Target, a bacterial DUF4248 domain-containing protein (residues cited without a prefix): MEMRTYTKSELARLYFPMLDADLAMRKLRRWIKQNPALDEALSLCHVSKNADFYSRKQVSLIVEYFDEP

Starting antibody Fv (H: for heavy, L: for light, each chain numbered sequentially): VH: EVQLQESGAELMKPGASVKISCKATGYTPKVYIDEWIKQRPGHSLEWIGEILVIFNVRYYNEKVKGKVTFTADASSNTAYMQLSSLTSEDSAVYYCARRTLDDNYWGQGTTLTVSS VL: DIELTQSPATLSVTPGDSVSLSCRASQSIDDSLHWYQQKSHESPRLLIKYADELESGIPSRFSGSGSGTDFTLSINSVETEDFGVYFCQQRYDWPDTFGGGTKLDIK

This is the structural model for those sequences.
């Protein structure tokens, strides 16, 4: 996959292509919350509190932890 | 509270290598980023790169690729930056910094002088 | 690389004046803009993180604003201890970059 900024919906659907956008996003959020070290690392890279996207730094960390979708 | 102590000033010849240390004391959360910043006299700050230690992931500025290597010793809570093939352009103050979710700490700086 | 342009390069003021320092990014960096103060022969000190969050221990006369590409550091009623160089930094994308700095001088 290309390492770039993704909307949260866009990235979640790459990991869970069988789910609709809302369910995919909830599942990816749950995976992250179940891994506190990753959750904290993504917070160190936070851009805005309620952003609807992951930055390229955040995407890189997610892919490092969960592998490519 | 964390304190970062860097190794002492270095006077080096062109072509040599040097290893600058950054020892942290005090409590640090499990997740943090160590970063290195260069400042030549009268110039701005230049980000050299960073390491996210818990995942062993290193990011280097493209400008220093092949010149700089980050290592760490977890048992002594010490980060290292090695610079190789030194030139006069490497003469600068080098800072280490540690960033956690809540806090940002800086070392006192290590002055490197590379003289012909 | 994301370029940060700081202006003015030098600002001469009398203690008690209020000042604003500008940092402009070459592309949107959201709120990932941080401000540092550096006095002669010292390490940089973080003042403001994420555009507008005051770092613990920093006097409330310092404040930050902006998002996207245009950012401002404000100092209300400059004190003699505030003279030095101010740098902005983005951490939005690699490589992290710094502005060229604004020197705050006594008039």
């Amino acid at each position: 996959m290309e390492m770039r900024t993704y909307t949260k919906s866009e990235l979640a659907r790459l990991y869970f292509p069988m789910l609709d956008a809302d369910l995919a996003m909830r599942k990816l959020r749950r995976w992250i919350k179940q891994n506190p070290a990753l959750d904290e690392a993504l917070s160190l890279c936070h851009v805005s509190k309620n952003a609807d996207f992951y930055s390229r730094k955040q995407v890189s960390l997610i892919v490092e932890y969960f592998d490519e979708p | 509270e964390v304190q970062l102590q860097e190794s002492g000033a270095e006077l080096m010849k062109p072509g040599a290598s040097v290893k600058i240390s950054c020892k942290a004391t005090g409590y640090t959360p499990k997740v943090y980023i160590d970063e290195w910043i260069k400042q030549r006299p009268g110039h701005s700050l230049e980000w050299i790169g960073e390491i996210l230690v818990i995942f062993n992931v290193r990011y280097y500025n493209e400008k220093v690729k092949g010149k700089v290597t980050f290592t760490a010793d977890a048992s002594s809570n010490t980060a290292y930056m090695q610079l190789s093939s030194l030139t006069s352009e490497d003469s600068a103050v080098y800072y280490c910094a540690r960033r956690t979710l809540d806090d940002n700490y800086w070392g006192q700086g290590t002055t490197l002088t590379v003289s012909s | 690389d994301i370029e940060l342009t700081q202006s003015p390069a030098t600002l001469s003021v009398t203690p008690g004046d209020s000042v604003s320092l500008s940092c402009r990014a070459s592309q949107s960096i959201d709120d990932s803009l941080h401000w540092y103060q550096q006095k002669s022969h010292e390490s940089p000190r973080l003042l403001i993180k994420y555009a507008d969050e005051l770092e613990s221990g920093i006097p409330s006369r310092f404040s930050g604003s902006g998002s996207g590409t245009d950012f401002t550091l404000s100092i209300n009623s400059v004190e003699t201890e505030d003279f030095g160089v101010y740098f902005c930094q983005q951490r939005y994308d690699w490589p992290d970059t710094f502005g060229g700095g604004t020197k705050l001088d006594i008039k």

All structures and outcomes here come from computation, not from measured binding.

## Candidate 1: CDR-H2

Problem: H:L52 rests against the target's helical L61. What does H:L52G do to the interaction?

Solution: Predicted affinity falls sharply, and the complex cannot be modelled reliably. Glycine removes the hydrophobic side chain and loosens the backbone, and either effect could be responsible. The starting antibody remains the working design.

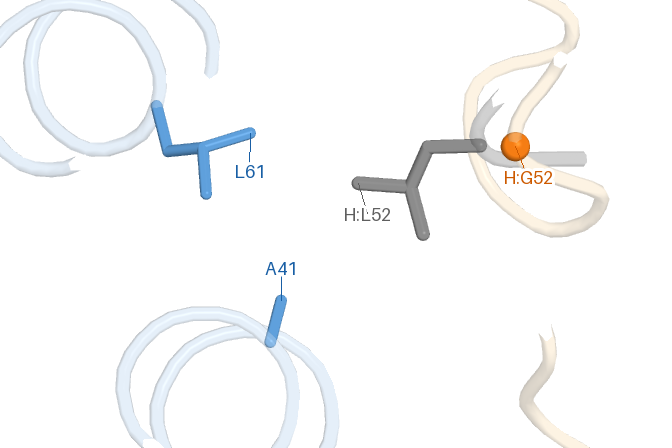
H:L52G near A41 and L61, overlaid on the earlier design's pose, with the old side chain gray, the new one orange and target residues blue. The close-ups each come from a single predicted structure, whose polar contacts are dashed; the text goes by what most predictions agree on, which may be fewer bonds.

## Candidate 2: CDR-H1 and CDR-L3

Problem: H:V31 sits against A37, E40 and A41, L:Y92 covers V47 and F53, and L:D93 forms a salt bridge with R56. How does H:V31H/L:Y92N/L:D93N fare?

Solution: It scores far below the working design, with no dependable binding geometry, and is dropped. Nonpolar contacts become more polar while the charge facing R56 disappears. All could hurt, but their effects cannot be separated.

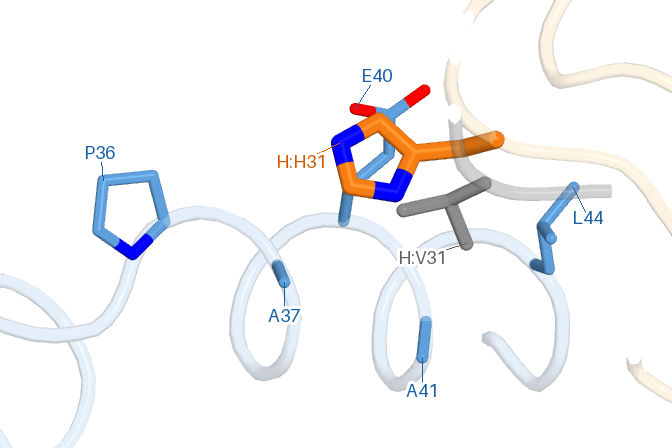
H:V31H with P36, A37, E40, A41 and L44, overlaid on the earlier design's pose.

## Candidate 3: CDR-H1 and CDR-H2

Problem: H:P29 only grazes E40, while H:L52 meets L61. What follows from H:P29V/H:L52R?

Solution: The modelled interaction gets much weaker and its placement is uncertain, so neither mutation is kept. Arginine would put a charge against a hydrophobic patch. Together with the glycine result, this suggests position 52 needs nonpolar bulk, although H:P29V may contribute.

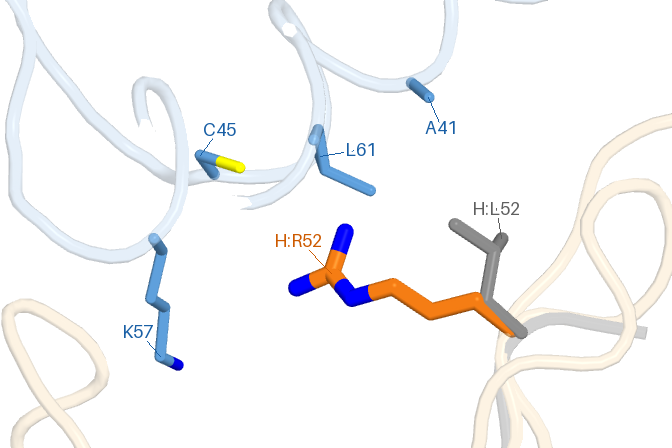
H:L52R with A41, C45, K57 and L61.

## Candidate 4: CDR-H1, CDR-L1 and CDR-L3

Problem: H:P29 lies at the fringe near E40, L:D31 contacts S48, and L:Y92 lies over V47 and F53. Where does H:P29Y/L:D31E/L:Y92I rank?

Solution: Predicted affinity rises, and this becomes the working design. H:Y29 makes no consistent contact, L:E31 just brushes S48, and L:I92 retains F53. Elsewhere, L:D30 loses its hydrogen bonds to S48, L:Y50 reaches V47, and H:R99 hydrogen-bonds to the L44 backbone while approaching the similarly charged K57. The gain may reflect a resettled interface, and no single mutation can take the credit.

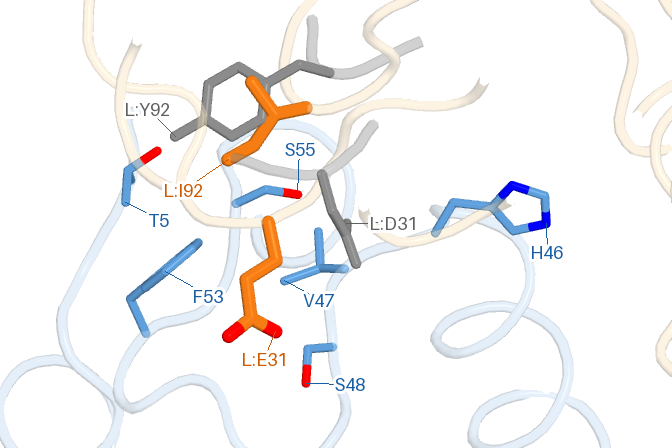
L:Y92I and L:D31E with T5, H46, V47, S48, F53 and S55.

## Candidate 5: CDR-H1, CDR-H2 and CDR-L1

Problem: H:I33 touches L44, H:E50 pairs with K57, and L:S32 hydrogen-bonds to the H46 backbone. What is the effect of H:I33Q/H:E50D/L:S32M?

Solution: Predicted affinity decreases greatly, no trustworthy arrangement emerges, and the set is discarded. Glutamine is a polar partner for leucine, aspartate may be too short to reach K57, and methionine lacks serine's hydroxyl. Any of these could explain the loss.

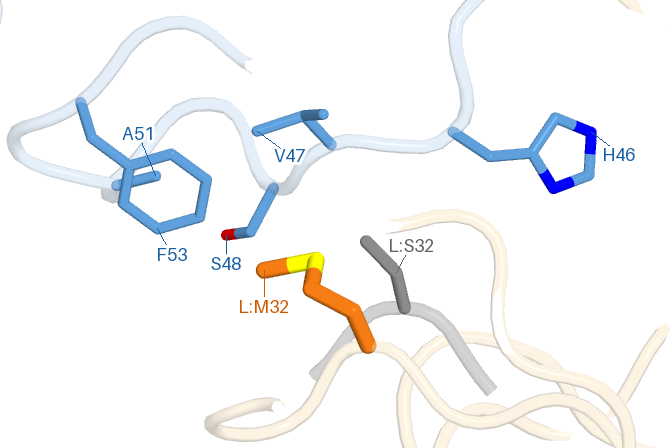
L:S32M with H46, V47, S48, A51 and F53.

## Candidate 6: CDR-H3 and CDR-L3

Problem: H:L101 leans on E40, and L:D96 makes a salt bridge with K57. How does H:L101N/L:D96W compare?

Solution: The working design stays, because predicted affinity is far lower and the docking is unreliable. Replacing an acid beside K57 with a bulky ring is a plausible cause, but the loss of leucine's packing could also matter.

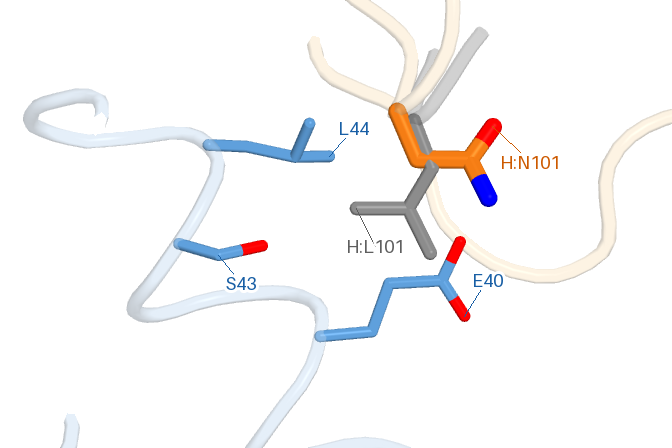
H:L101N with E40, S43 and L44.

## Candidate 7: CDR-L2

Problem: L:Y50 lies along the target loop at H46, V47 and S48. What happens with L:Y50R?

Solution: Predicted affinity is essentially unchanged, and tyrosine stays. Arginine keeps H46 and V47 but not S48. H:L101 gains contact with L44, while L:R91 stops packing against H46. Arginine's long chain and flat tip can apparently stand in for the ring.

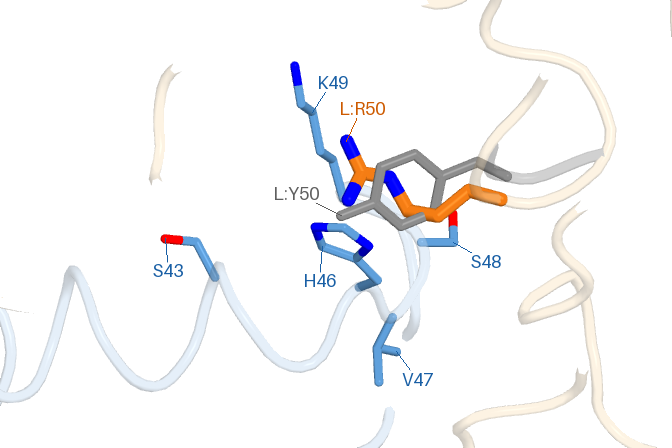
L:Y50R with S43, H46, V47, S48 and K49.

## Candidate 8: CDR-L1

Problem: The small L:S32 hydrogen-bonds to the backbone of H46. What does L:S32Y change?

Solution: This candidate scores far below the working design and is set aside. Tyrosine touches H46, V47 and F53 and bonds to the S48 backbone, and H:L101 reaches L44. However, the H46 backbone bond is gone, L:D30 loses F53, and L:Y50 loses S48. The ring probably crowds its neighbours, so a residue with more contacts can still fit worse.

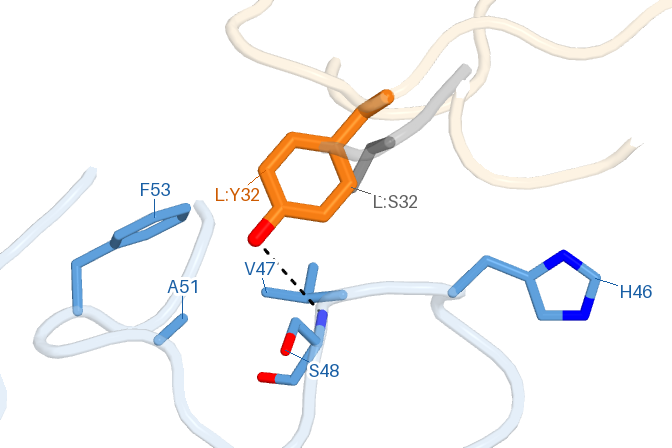
L:S32Y with H46, V47, S48, A51 and F53.

## Candidate 9: CDR-H1 and CDR-H3

Problem: H:V31 fits against A37, E40 and A41, and H:N104 skims H46. Which way does H:V31I/H:N104R move the prediction?

Solution: Predicted affinity falls, and the pair is not retained. Both new residues keep their predecessors' contacts, H:R99 gains a hydrogen bond to H46, and L:Y50 lets go of S48. These small shifts do not clearly explain the decline.

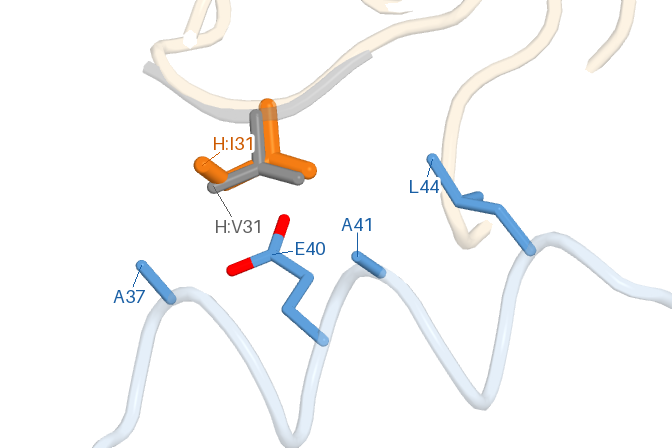
H:V31I with A37, E40, A41 and L44.

## Candidate 10: CDR-L1 and CDR-L3

Problem: L:S32 and L:R91 both hydrogen-bond to H46. L:R91 also presses against it and makes a backbone-mediated bond to K57, while L:I92 touches F53. What comes of L:S32K/L:R91E/L:I92Y?

Solution: The modelled interaction becomes far weaker, with no credible structure for the complex, and the working design stands. Lysine may crowd position 32 as tyrosine seems to, but the charge reversal at 91 and the restored tyrosine at 92 obscure the cause.

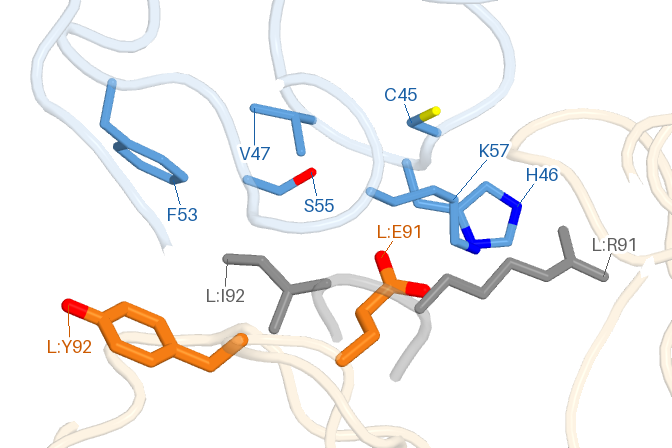
L:R91E and L:I92Y with C45, H46, V47, F53, S55 and K57.

## Candidate 11: CDR-H3 and CDR-L3

Problem: H:R99 bonds to the L44 backbone, touches H46 and lies near K57, and H:T100 grazes L44. L:W94 covers K57 and S60 and has a backbone-mediated bond to R56. How does H:R99I/H:T100W/L:W94Y perform?

Solution: A steep fall in predicted affinity, with the pose in doubt, rules it out. Isoleucine removes possible repulsion with K57 but cannot make a side-chain hydrogen bond. Added bulk at H:100 and a smaller ring at L:94 may also disturb the fit.

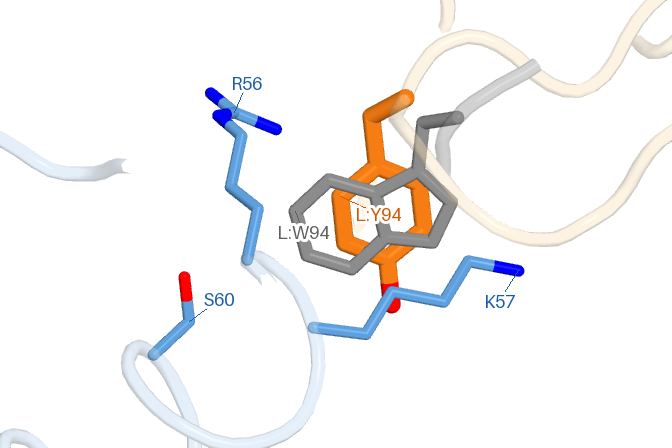
L:W94Y with R56, K57 and S60.

## Candidate 12: CDR-L3

Problem: L:R91 engages H46 and K57, and neighbouring L:I92 meets F53. What is the result of L:R91V/L:I92F?

Solution: Predicted affinity is lower, so the working design is unchanged. Valine still touches H46 and phenylalanine F53, but position 91's hydrogen bonds vanish and L:W94 loses S60. H:L52 gains A41, and H:Y59 touches K57 and bonds to its backbone. These gains apparently do not offset the losses, though neither mutation is isolated.

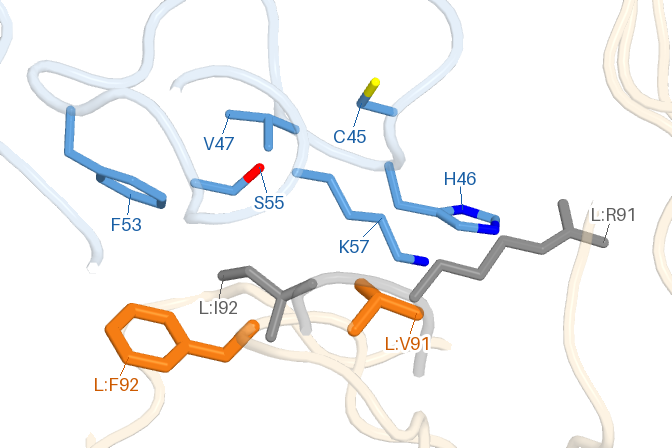
L:I92F and L:R91V with C45, H46, V47, F53, S55 and K57.

## Candidate 13: CDR-H2

Problem: H:Y59 makes only glancing contact with R56. What does H:Y59W do?

Solution: The modelled interaction gets stronger, and the mutation joins the working design. Tryptophan lies against K57 and hydrogen-bonds to S60. H:L52 gains A41, L:W94 shifts its packing from S60 to R56, and L:R91 loses its backbone bond to K57. The indole probably suits this helix by offering both a broad face for lysine's hydrocarbon chain and an NH for serine.

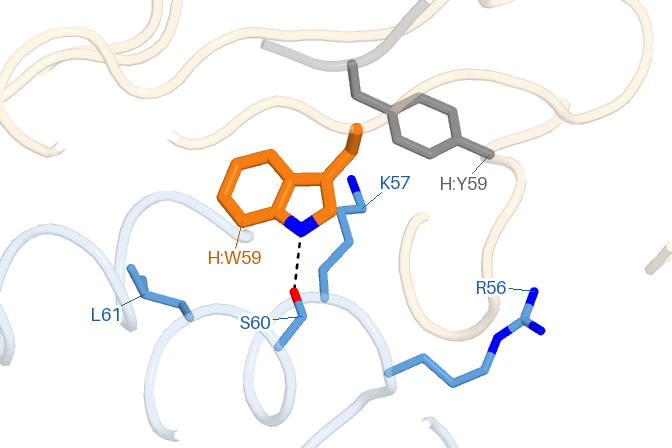
H:Y59W with R56, K57, S60 and L61.

## Candidate 14: CDR-H1 and CDR-L2

Problem: H:V31 contacts A37, E40 and A41, and L:Y50 spans H46, V47 and S48. How does H:V31E/L:Y50W rank?

Solution: Predicted affinity decreases markedly, and both mutations are left behind. Tryptophan preserves the loop contacts, but glutamate loses the alanines and touches only E40, another acid. H:W47 gains K57 and H:L101 gains L44, while the L:D93 salt bridge and L:W94 backbone bond to R56 disappear. The glutamate is the likelier, though unproven, cause.

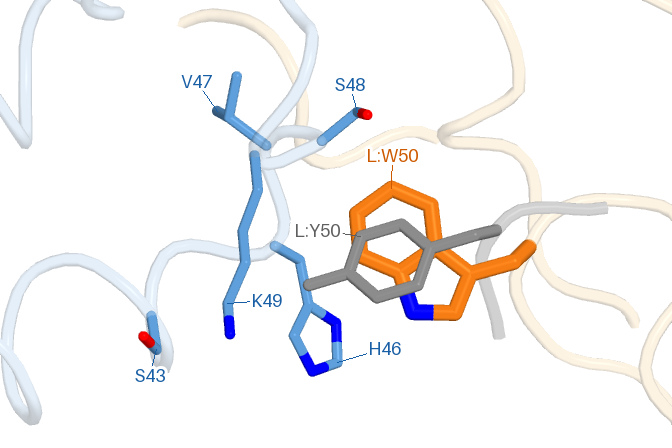
L:Y50W with S43, H46, V47, S48 and K49.

## Candidate 15: CDR-H3 and CDR-L1

Problem: H:T100 brushes L44, and L:I29 has no regular contact with the target. What follows from H:T100S/L:I29V?

Solution: Predicted affinity increases, and both mutations enter the working design. Serine still only skims L44 and valine makes no lasting contact, but L:I92 now reaches V47. Trimming these side chains may let the loops settle, though the contacts explain little.

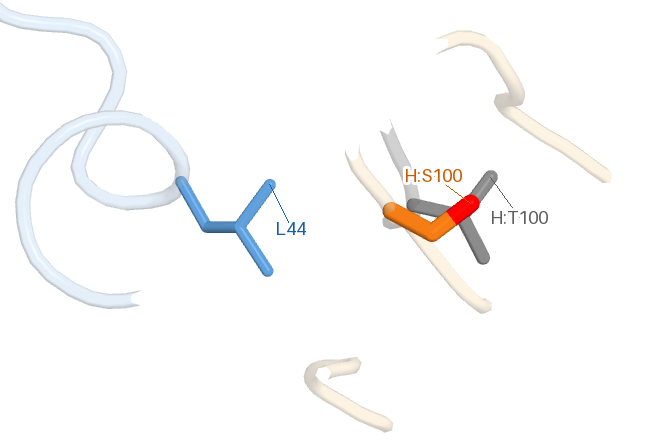
H:T100S with L44.

## Candidate 16: CDR-H1, CDR-H2 and CDR-L3

Problem: H:V31 meets A37, E40 and A41. H:W59 touches K57 and L61 and bonds to S60, while L:D93 lies against R56 in a salt bridge. What does H:V31T/H:W59F/L:D93P yield?

Solution: It scores below the working design and is not adopted. Threonine loses A37, phenylalanine touches K57 and S60 without the hydrogen bond, and proline leaves R56. The L:S32 bond to H46 and L:W94 bond to R56 also go. H:W47 and H:E50 gain packing with K57, and H:F55 with L61, but this seemingly cannot replace the polar contacts.

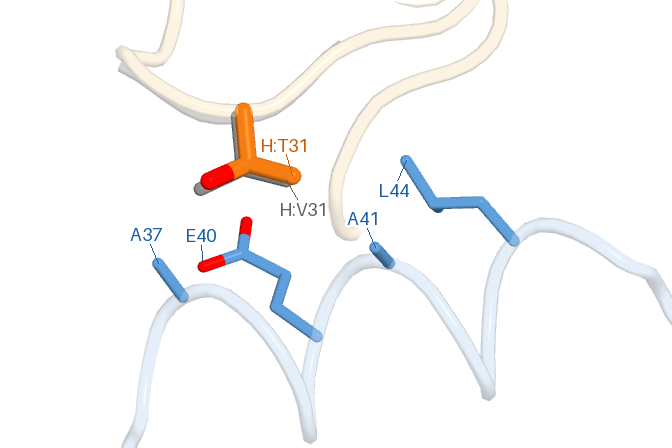
H:V31T with A37, E40, A41 and L44.

## What the target wants

Candidate 15 is the best overall, carrying H:P29Y/H:Y59W/H:T100S/L:I29V/L:D31E/L:Y92I. Its predicted affinity is far higher than the starting antibody's, and its interface is modelled with confidence.

Final sequence: VH: EVQLQESGAELMKPGASVKISCKATGYTYKVYIDEWIKQRPGHSLEWIGEILVIFNVRWYNEKVKGKVTFTADASSNTAYMQLSSLTSEDSAVYYCARRSLDDNYWGQGTTLTVSS VL: DIELTQSPATLSVTPGDSVSLSCRASQSVDESLHWYQQKSHESPRLLIKYADELESGIPSRFSGSGSGTDFTLSINSVETEDFGVYFCQQRIDWPDTFGGGTKLDIK

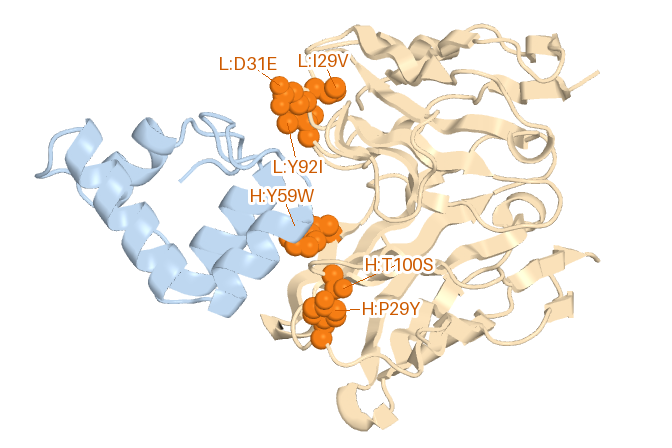
The whole final complex, with the target pale blue, the binder pale orange and side chains that differ from the start as orange spheres.

The predictions favor nonpolar side chains against the target's helices: H:V31 at A37 and A41, H:I33 at L44, H:L52 at A41 and L61, H:F55 at A37, L38 and Y65, and H:V57 at L61 and E64. Around the basic R56 and K57, they favor acids at H:50, L:93 and L:96, with tryptophans at H:59 and L:94. Of these, H:L52 and H:W59 have the support of single mutations.

At the target's loop, the predictions favor a small hydrogen-bonding serine at L:32 and a long or flat side chain at L:50, where tyrosine and arginine perform alike. L:R91 and H:R99 flank H46, and L:I92 covers V47 and F53.

The clearest changes to avoid are stripping the side chain from H:52 and adding bulk at L:32. Combined mutations also caution, less firmly, against polar residues at H:31, an acid facing E40, and removing the acids that pair with R56 and K57.